The target was the DUF6883 domain-containing protein from Leptonema.

Target sequence: MNSPAKLPYGDRARIDDSKITDYLLSLSHPVGSGKARFFLALGYDTESLKASLLSLAIAGEVVHHEVSPYGEKYVVDGTIVSPRSKEAYIRTVWIIDRGEKWPRLVTAHPQEAK

Starting nanobody binder, numbered sequentially along the chain: QVQLQESGGGLVQAGGSLRLSCAASGNTFNIYKMGWYRQAPGKEREFVASILIVGYPNYADSVKGRFTISRDNAKNTVYLQMNSLKPEDTAVYYCAVTKLSRVRGGGPEYYWGQGTQVTVSS

Here is the predicted structure of the unmutated complex.
Amino acid sequence: MNSPAKLPYGDRARIDDSKITDYLLSLSHPVGSGKARFFLALGYDTESLKASLLSLAIAGEVVHHEVSPYGEKYVVDGTIVSPRSKEAYIRTVWIIDRGEKWPRLVTAHPQEAK
Amino acid sequence: QVQLQESGGGLVQAGGSLRLSCAASGNTFNIYKMGWYRQAPGKEREFVASILIVGYPNYADSVKGRFTISRDNAKNTVYLQMNSLKPEDTAVYYCAVTKLSRVRGGGPEYYWGQGTQVTVSS
């Protein structure tokens, strides 16, 4: 039996609050504003989005893993269910920085389901 | 495959309390969310409460402040503490589980219990 790939230490994953407030939910962010419109339309606030993304880190499966000079990058995809009960297929990107143990969120965005 | 076993329903007077439980068994490794829905006669099934694997709850407006959802991840069990019950809460209550798909790009898998009756008399 081949166990599904899990994010290492996913139950200890971390999300900087500023990643949520200043990027993923920031309508004024030059790169993240489209993501903010998406998550806000689903009814997310800072705490509920953080909770959904951390839950995906635990329950989701790694769909891509790569090593770099800066650490190890993991892509975890999955469907989240928003506070307004809307389903959305989301790609999350996590990194375990070189010399660290705990993954941290790099980004999250909607992903087309196949 | 996930099997859901509900318990705790019954008859109670208005203002009273009940606690529902739902244990999930079988293939539970990727359970993302557990929760409760209810259906009164002649009405559509409606959301009551849910809780994510990290313990973050969500409630329908009609039950906020009266109902509390909790889960025990080690037992794959979700609980619904229902206080200050009203006749309008009378319904069949269904446990629901959401699993993430193992297939890349797949949608969530939903599992439902058989339901437990809650009857609140005036």

All structures and binding effects were computed, and none was tested experimentally.

The first step, Y56N with L100M, gave far weaker computed binding. Binder Y56 (CDR2) had rested against helical target residues E47, S48 and A51, and L100 (CDR3) against target A59. The variant could not be placed reliably. Losing the aromatic surface may have mattered, but the mutations were not separated.

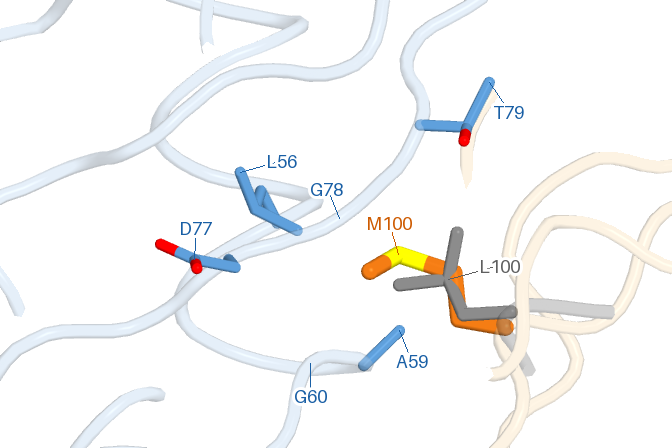
L100M, overlaid on the earlier pose near target L56, A59 and T79, with the old side chain gray, the new one orange and target residues blue. Throughout, dashed lines are the polar contacts of just the one model drawn; the text follows the consensus of the predictions, so the two can differ.

Introducing F29S and G107Q sharply decreased predicted affinity. Binder F29 (CDR1) had lain against target K6, whereas G107 (CDR3) had no stable partner. No dependable complex emerged, and the starting binder remained the working design.

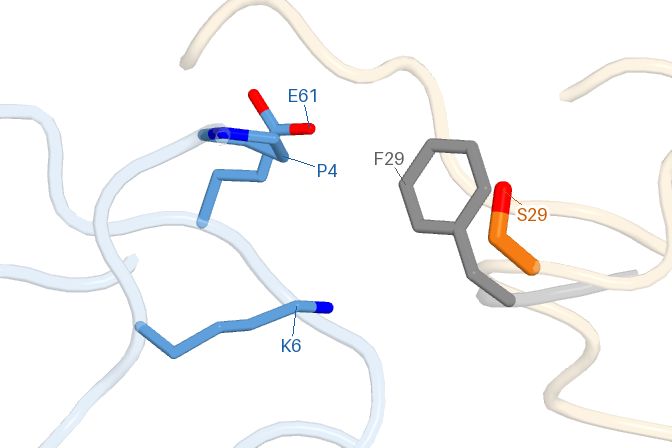
F29S, overlaid on the earlier pose near target P4, K6 and E61.

I53V with G106R made the binder stickier in the model, and both were carried forward. In CDR2, the smaller valine kept isoleucine's contacts with target S55 and I58. In CDR3, G106 had only grazed target T79 and Y89, whereas R106 hydrogen-bonded to T79 through its backbone. Binder F29 also gained a backbone bond to target K6. Neither mutation could be credited alone.

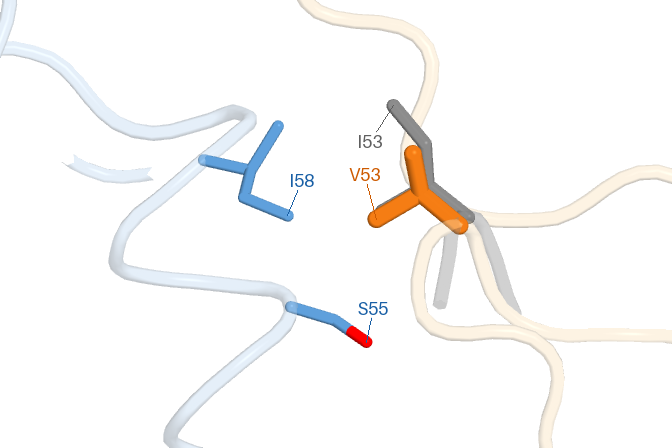
I53V beside target S55 and I58.

Predicted binding after N30S was essentially unchanged, and the mutation was not kept. In CDR1, serine replaced a glancing contact with a hydrogen bond to the target A59 backbone. Binder F29 lost its bond to target K6, perhaps cancelling the gain.

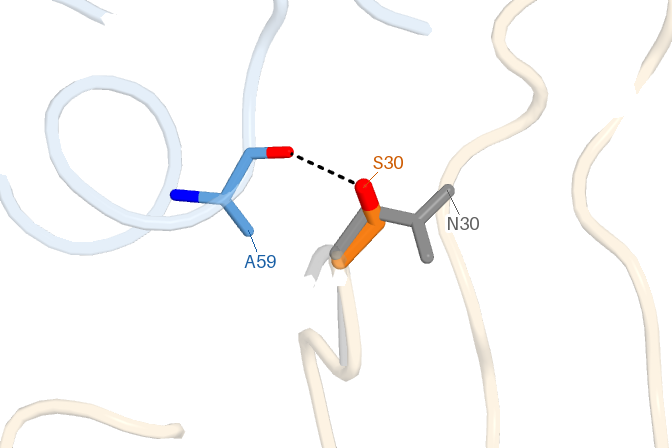
N30S beside target A59.

For L52R with L100H, computed binding was far weaker. Binder L52 (CDR2) and L100 had contacted target A51 and A59, respectively, and the variant had no reliable placement. A long, charged arginine may have suited the small nonpolar patch poorly, although histidine could also have been responsible.

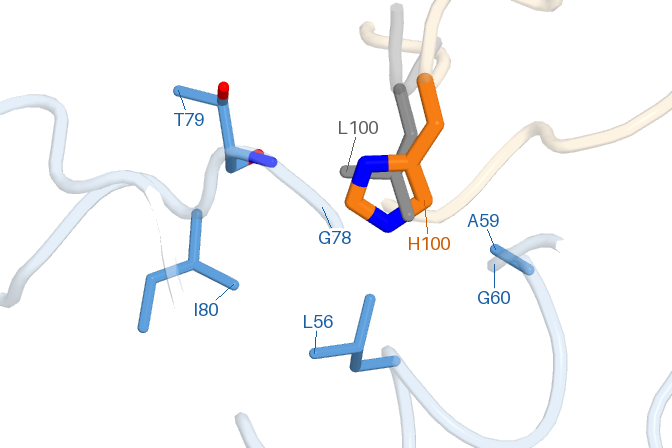
L100H, overlaid on the earlier pose near target L56, A59 and I80.

Introducing G107A left predicted affinity about the same, and it was not retained. Like glycine, alanine only brushed target T79 and E87, suggesting that a methyl group fitted but added little.

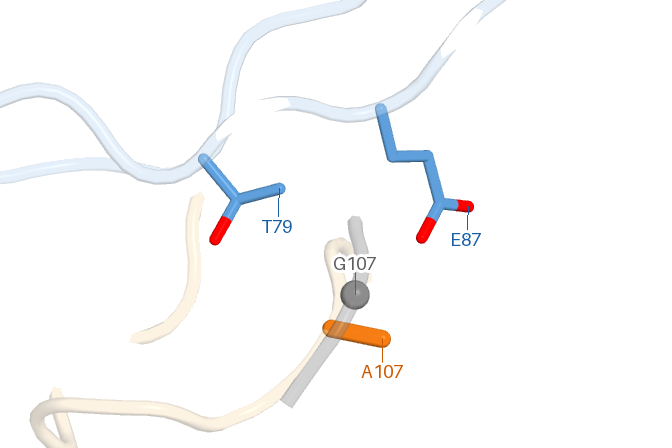
G107A beside target T79 and E87.

F29S with R106G rendered the modelled binder much less sticky. Binder F29 had contacted target P4 and bonded to K6, and the R106 backbone had bonded to target T79. The variant's position was unresolved. Both F29S variants had fared badly, hinting that the ring mattered, though each carried a second mutation.

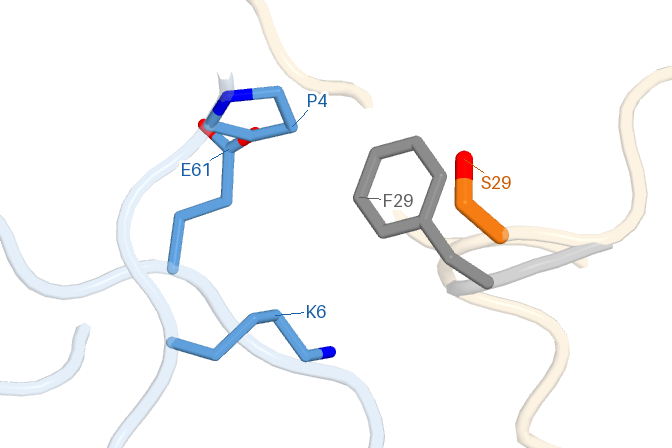
F29S, overlaid on the earlier pose near target P4, K6 and E61.

Predicted binding improved after G107H with P108A, and both entered the working design. Where glycine had hardly reached the target, H107 lay against strand residue E87 and hydrogen-bonded to it. Binder P108 had rested on target T79 and E87, whereas A108 formed a backbone bond to E87. Histidine can donate a hydrogen bond to a carboxylate, and replacing proline frees a backbone NH, so either could have contributed.

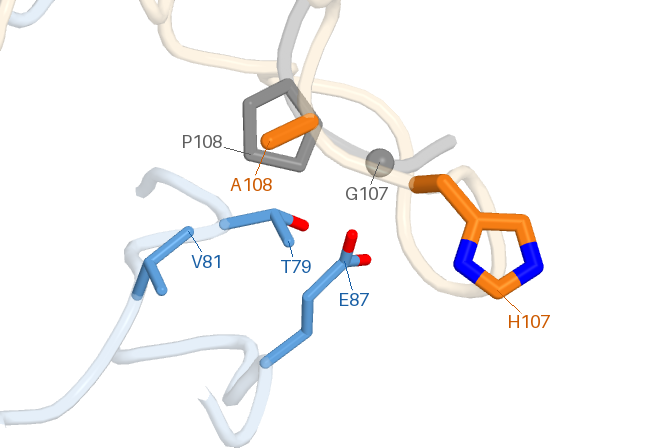
G107H and P108A beside target T79, V81 and E87.

Computed binding for S101Y was far weaker. The backbone of binder S101 (CDR3) had hydrogen-bonded to target T79, but tyrosine made no lasting contact. Binder L100 shifted from target I80 to T79, R104 left target Y89, and A108 lost its bond to target E87. The bulky ring probably displaced the loop from the strand.

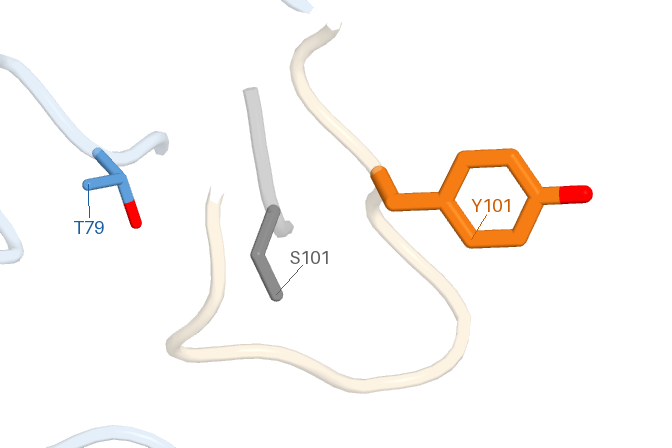
S101Y beside target T79.

Introducing S101Y together with H107Y also greatly decreased predicted affinity. The original residues had bonded to target T79 and E87, respectively, and no credible complex was obtained. Since S101Y alone was damaging, the result said little about H107Y.

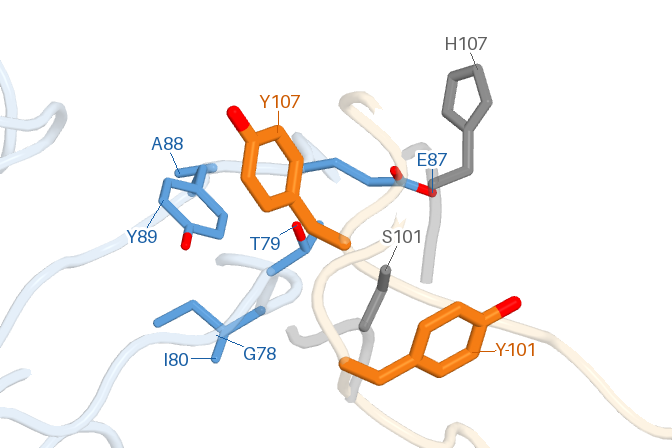
S101Y and H107Y, overlaid on the earlier pose near target T79, E87 and Y89.

Y32A with S101N left the binder far less sticky in the model. Binder Y32 (CDR1) had hydrogen-bonded to target S52 and covered S55 and I80, whereas alanine merely skimmed target A59. N101 lost serine's bonds to target T79, while binder L100 lost target I80 and R106 lost its T79 bond. Position 101 may have had little room even for asparagine, but removing the Y32 ring was an equally plausible cause.

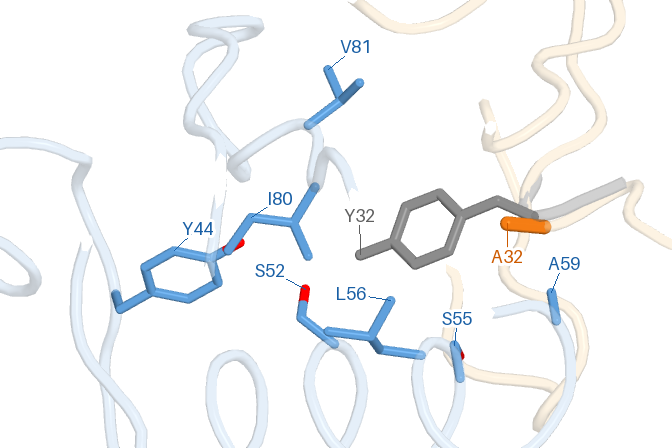
Y32A beside target S52, S55, A59 and I80.

After L100Q, predicted binding improved greatly, and the variant became the working design. Leucine had contacted target L56, A59 and I80. Glutamine kept L56 and A59, reached G60 and T79, and hydrogen-bonded to the T79 backbone. Its methylenes apparently preserved the packing while its amide satisfied a main-chain group that leucine's side chain could not. Binder N30 gained bonds to target K6 and E61, and Y32 reached target L56. These gains seemingly outweighed the loss of binder R104's contact with target Y89, R106's bond to T79 and H107's packing against E87.

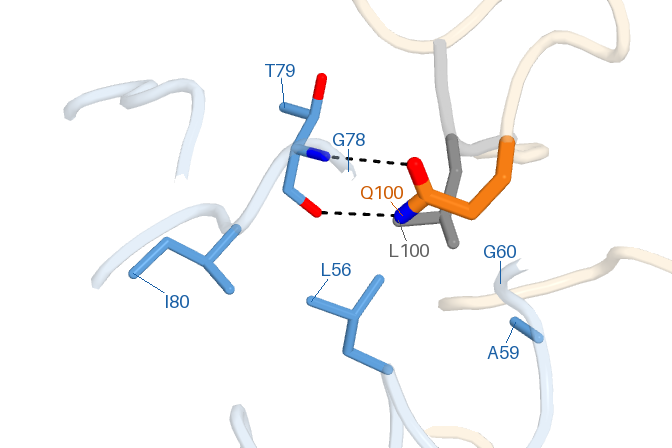
L100Q beside target L56, A59, G60 and T79.

G105M gave far weaker computed binding. The backbone of binder G105 (CDR3) had hydrogen-bonded to target Y89 and K114, and the variant could not be positioned with confidence. This close approach probably required glycine's small size or conformational freedom.

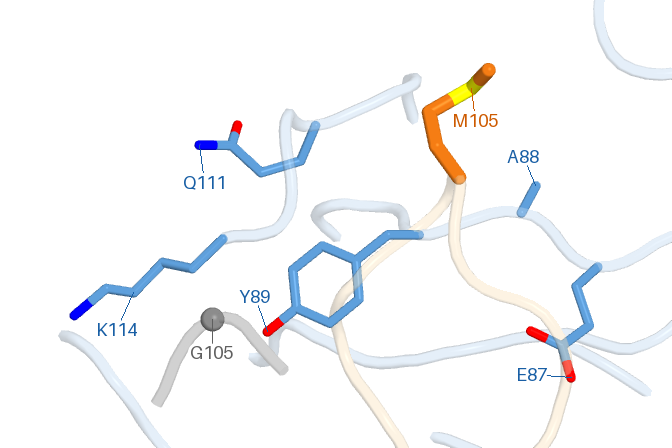
G105M, overlaid on the earlier pose near target E87, Y89 and K114.

Introducing V53S cut predicted affinity sharply and left the binding mode uncertain. Valine, like isoleucine before it, had sat against target S55 and I58. Small, polar serine presumably could not cover this partly nonpolar helix surface.

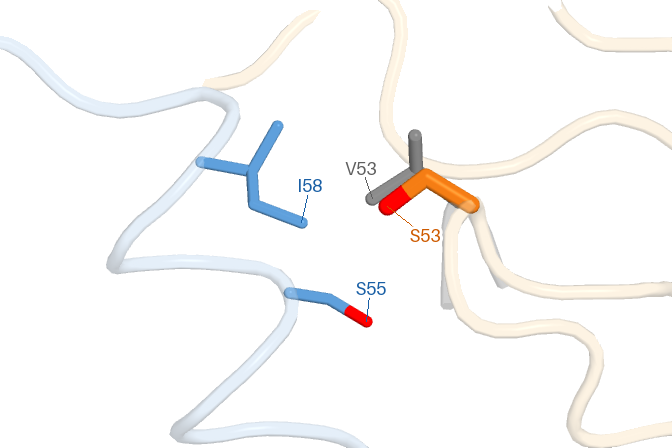
V53S, overlaid on the earlier pose near target S55 and I58.

The reversions Q100L and R106G made the modelled binder much less sticky. Leucine retained only target A59 from glutamine's contacts. Binder N30 lost both hydrogen bonds, and Y32 lost target L56. R106 had scarcely contacted target Y89, and G106 formed a backbone bond to T79, but neither this nor a new contact between binder F29 and target P4 compensated. The pattern largely reversed the L100Q gains, suggesting that losing glutamine was the main cause.

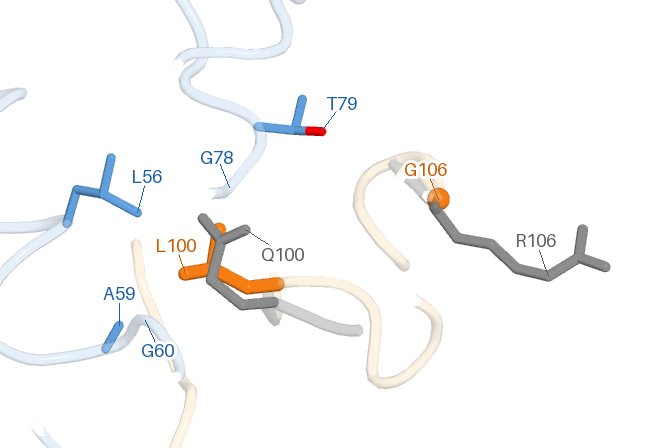
Q100L and R106G with target L56, A59, G60 and T79.

Predicted binding after Y32V with G105P was greatly reduced, with no trustworthy complex. Binder Y32 had bonded to target S52 and spanned S55, L56, A59 and I80, while G105 had bonded to target Y89 and K114. Valine lacks tyrosine's reach and proline restricts the backbone, so either could have been responsible.

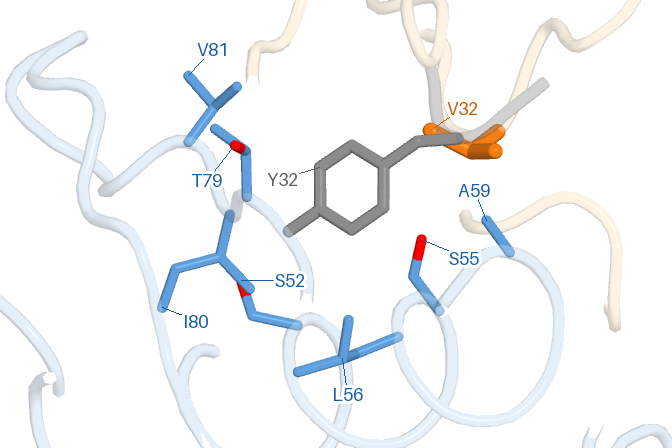
Y32V beside target S52, S55, L56, A59 and I80.

For L52F with V54R, computed binding was far weaker and the placement unreliable. In CDR2, L52 had contacted target A51, and V54 had lain against target A51, L54 and S55. The larger side chains may have crowded the helix, or arginine may have buried an unpaired charge.

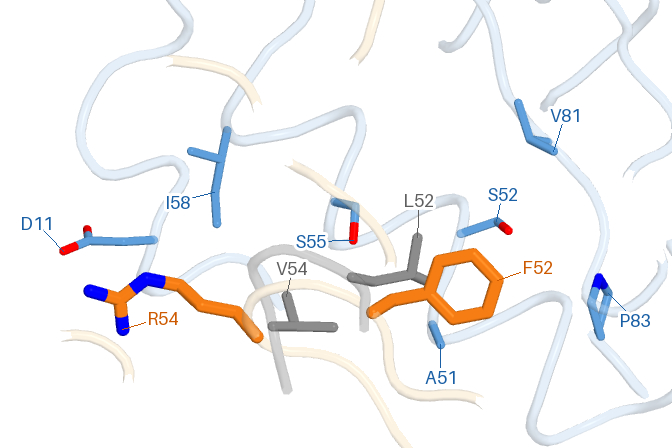
L52F and V54R beside target A51, S55 and I58.

Introducing Y32W and Y110K greatly decreased predicted affinity. Tryptophan contacted target S55, A59, T79, I80 and V81 but lost L56 and the S52 hydrogen bond. Binder Y110 (CDR3) had both packed against and bonded to target E87, whereas lysine found no stable partner despite its complementary charge. The two effects were not separated.

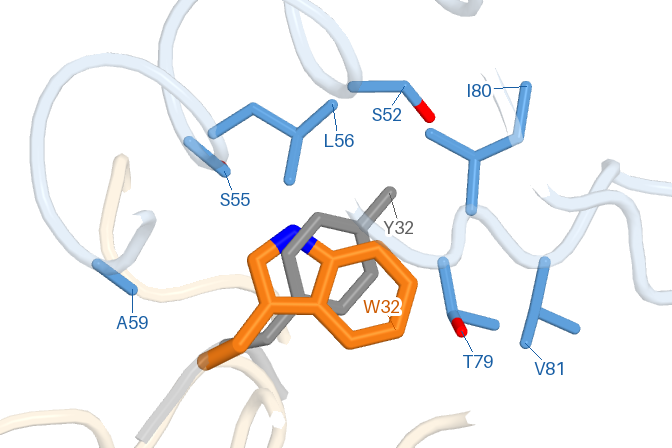
Y32W beside target S52, S55, T79, I80 and V81.

The best design overall carried I53V, L100Q, G106R, G107H and P108A. It had a confidently modelled interface and far stronger predicted binding than the starting binder.

Final sequence: QVQLQESGGGLVQAGGSLRLSCAASGNTFNIYKMGWYRQAPGKEREFVASILVVGYPNYADSVKGRFTISRDNAKNTVYLQMNSLKPEDTAVYYCAVTKQSRVRGRHAEYYWGQGTQVTVSS

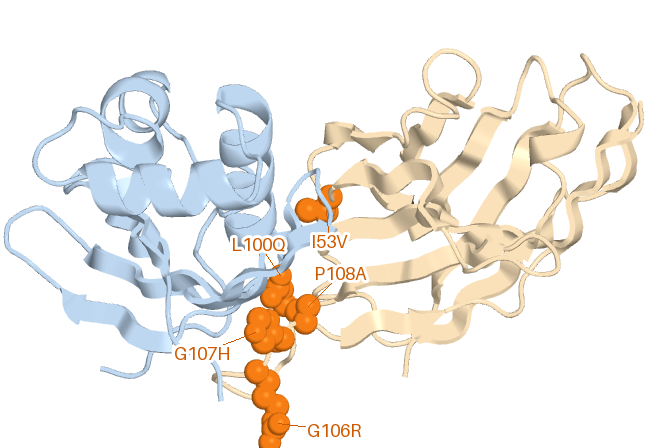
The final complex, with the target pale blue, the binder pale orange and side chains differing from the start as orange spheres.

The predictions favored nonpolar coverage of the target helix combined with hydrogen bonds to the neighboring strands. Along the helix, the binder used aliphatic L52, V53 and V54 and aromatic Y56, while Y32 bonded to target S52 and bridged to I80. Glutamine at binder position 100, packing against target L56 and A59 and bonding to the T79 backbone, gave the clearest single gain.

Elsewhere in CDR3, the predictions favored small serine at 101, glycine at 105, and hydrogen-bonding rings at 107 and 110 facing target E87, with A108 offering its backbone to target T79. Binder F29 and N30 engaged target K6. The salt bridge from binder R102 to target E61 and the bond from N58 to the target P83 backbone persisted but were never tested by mutation.

The clearest changes to avoid were a bulky residue at binder position 101 or 105 and a small polar one at 53. Replacing F29, Y32, Y56 or Y110, or enlarging L52 or V54, was also disfavored, although that evidence came only from paired mutations.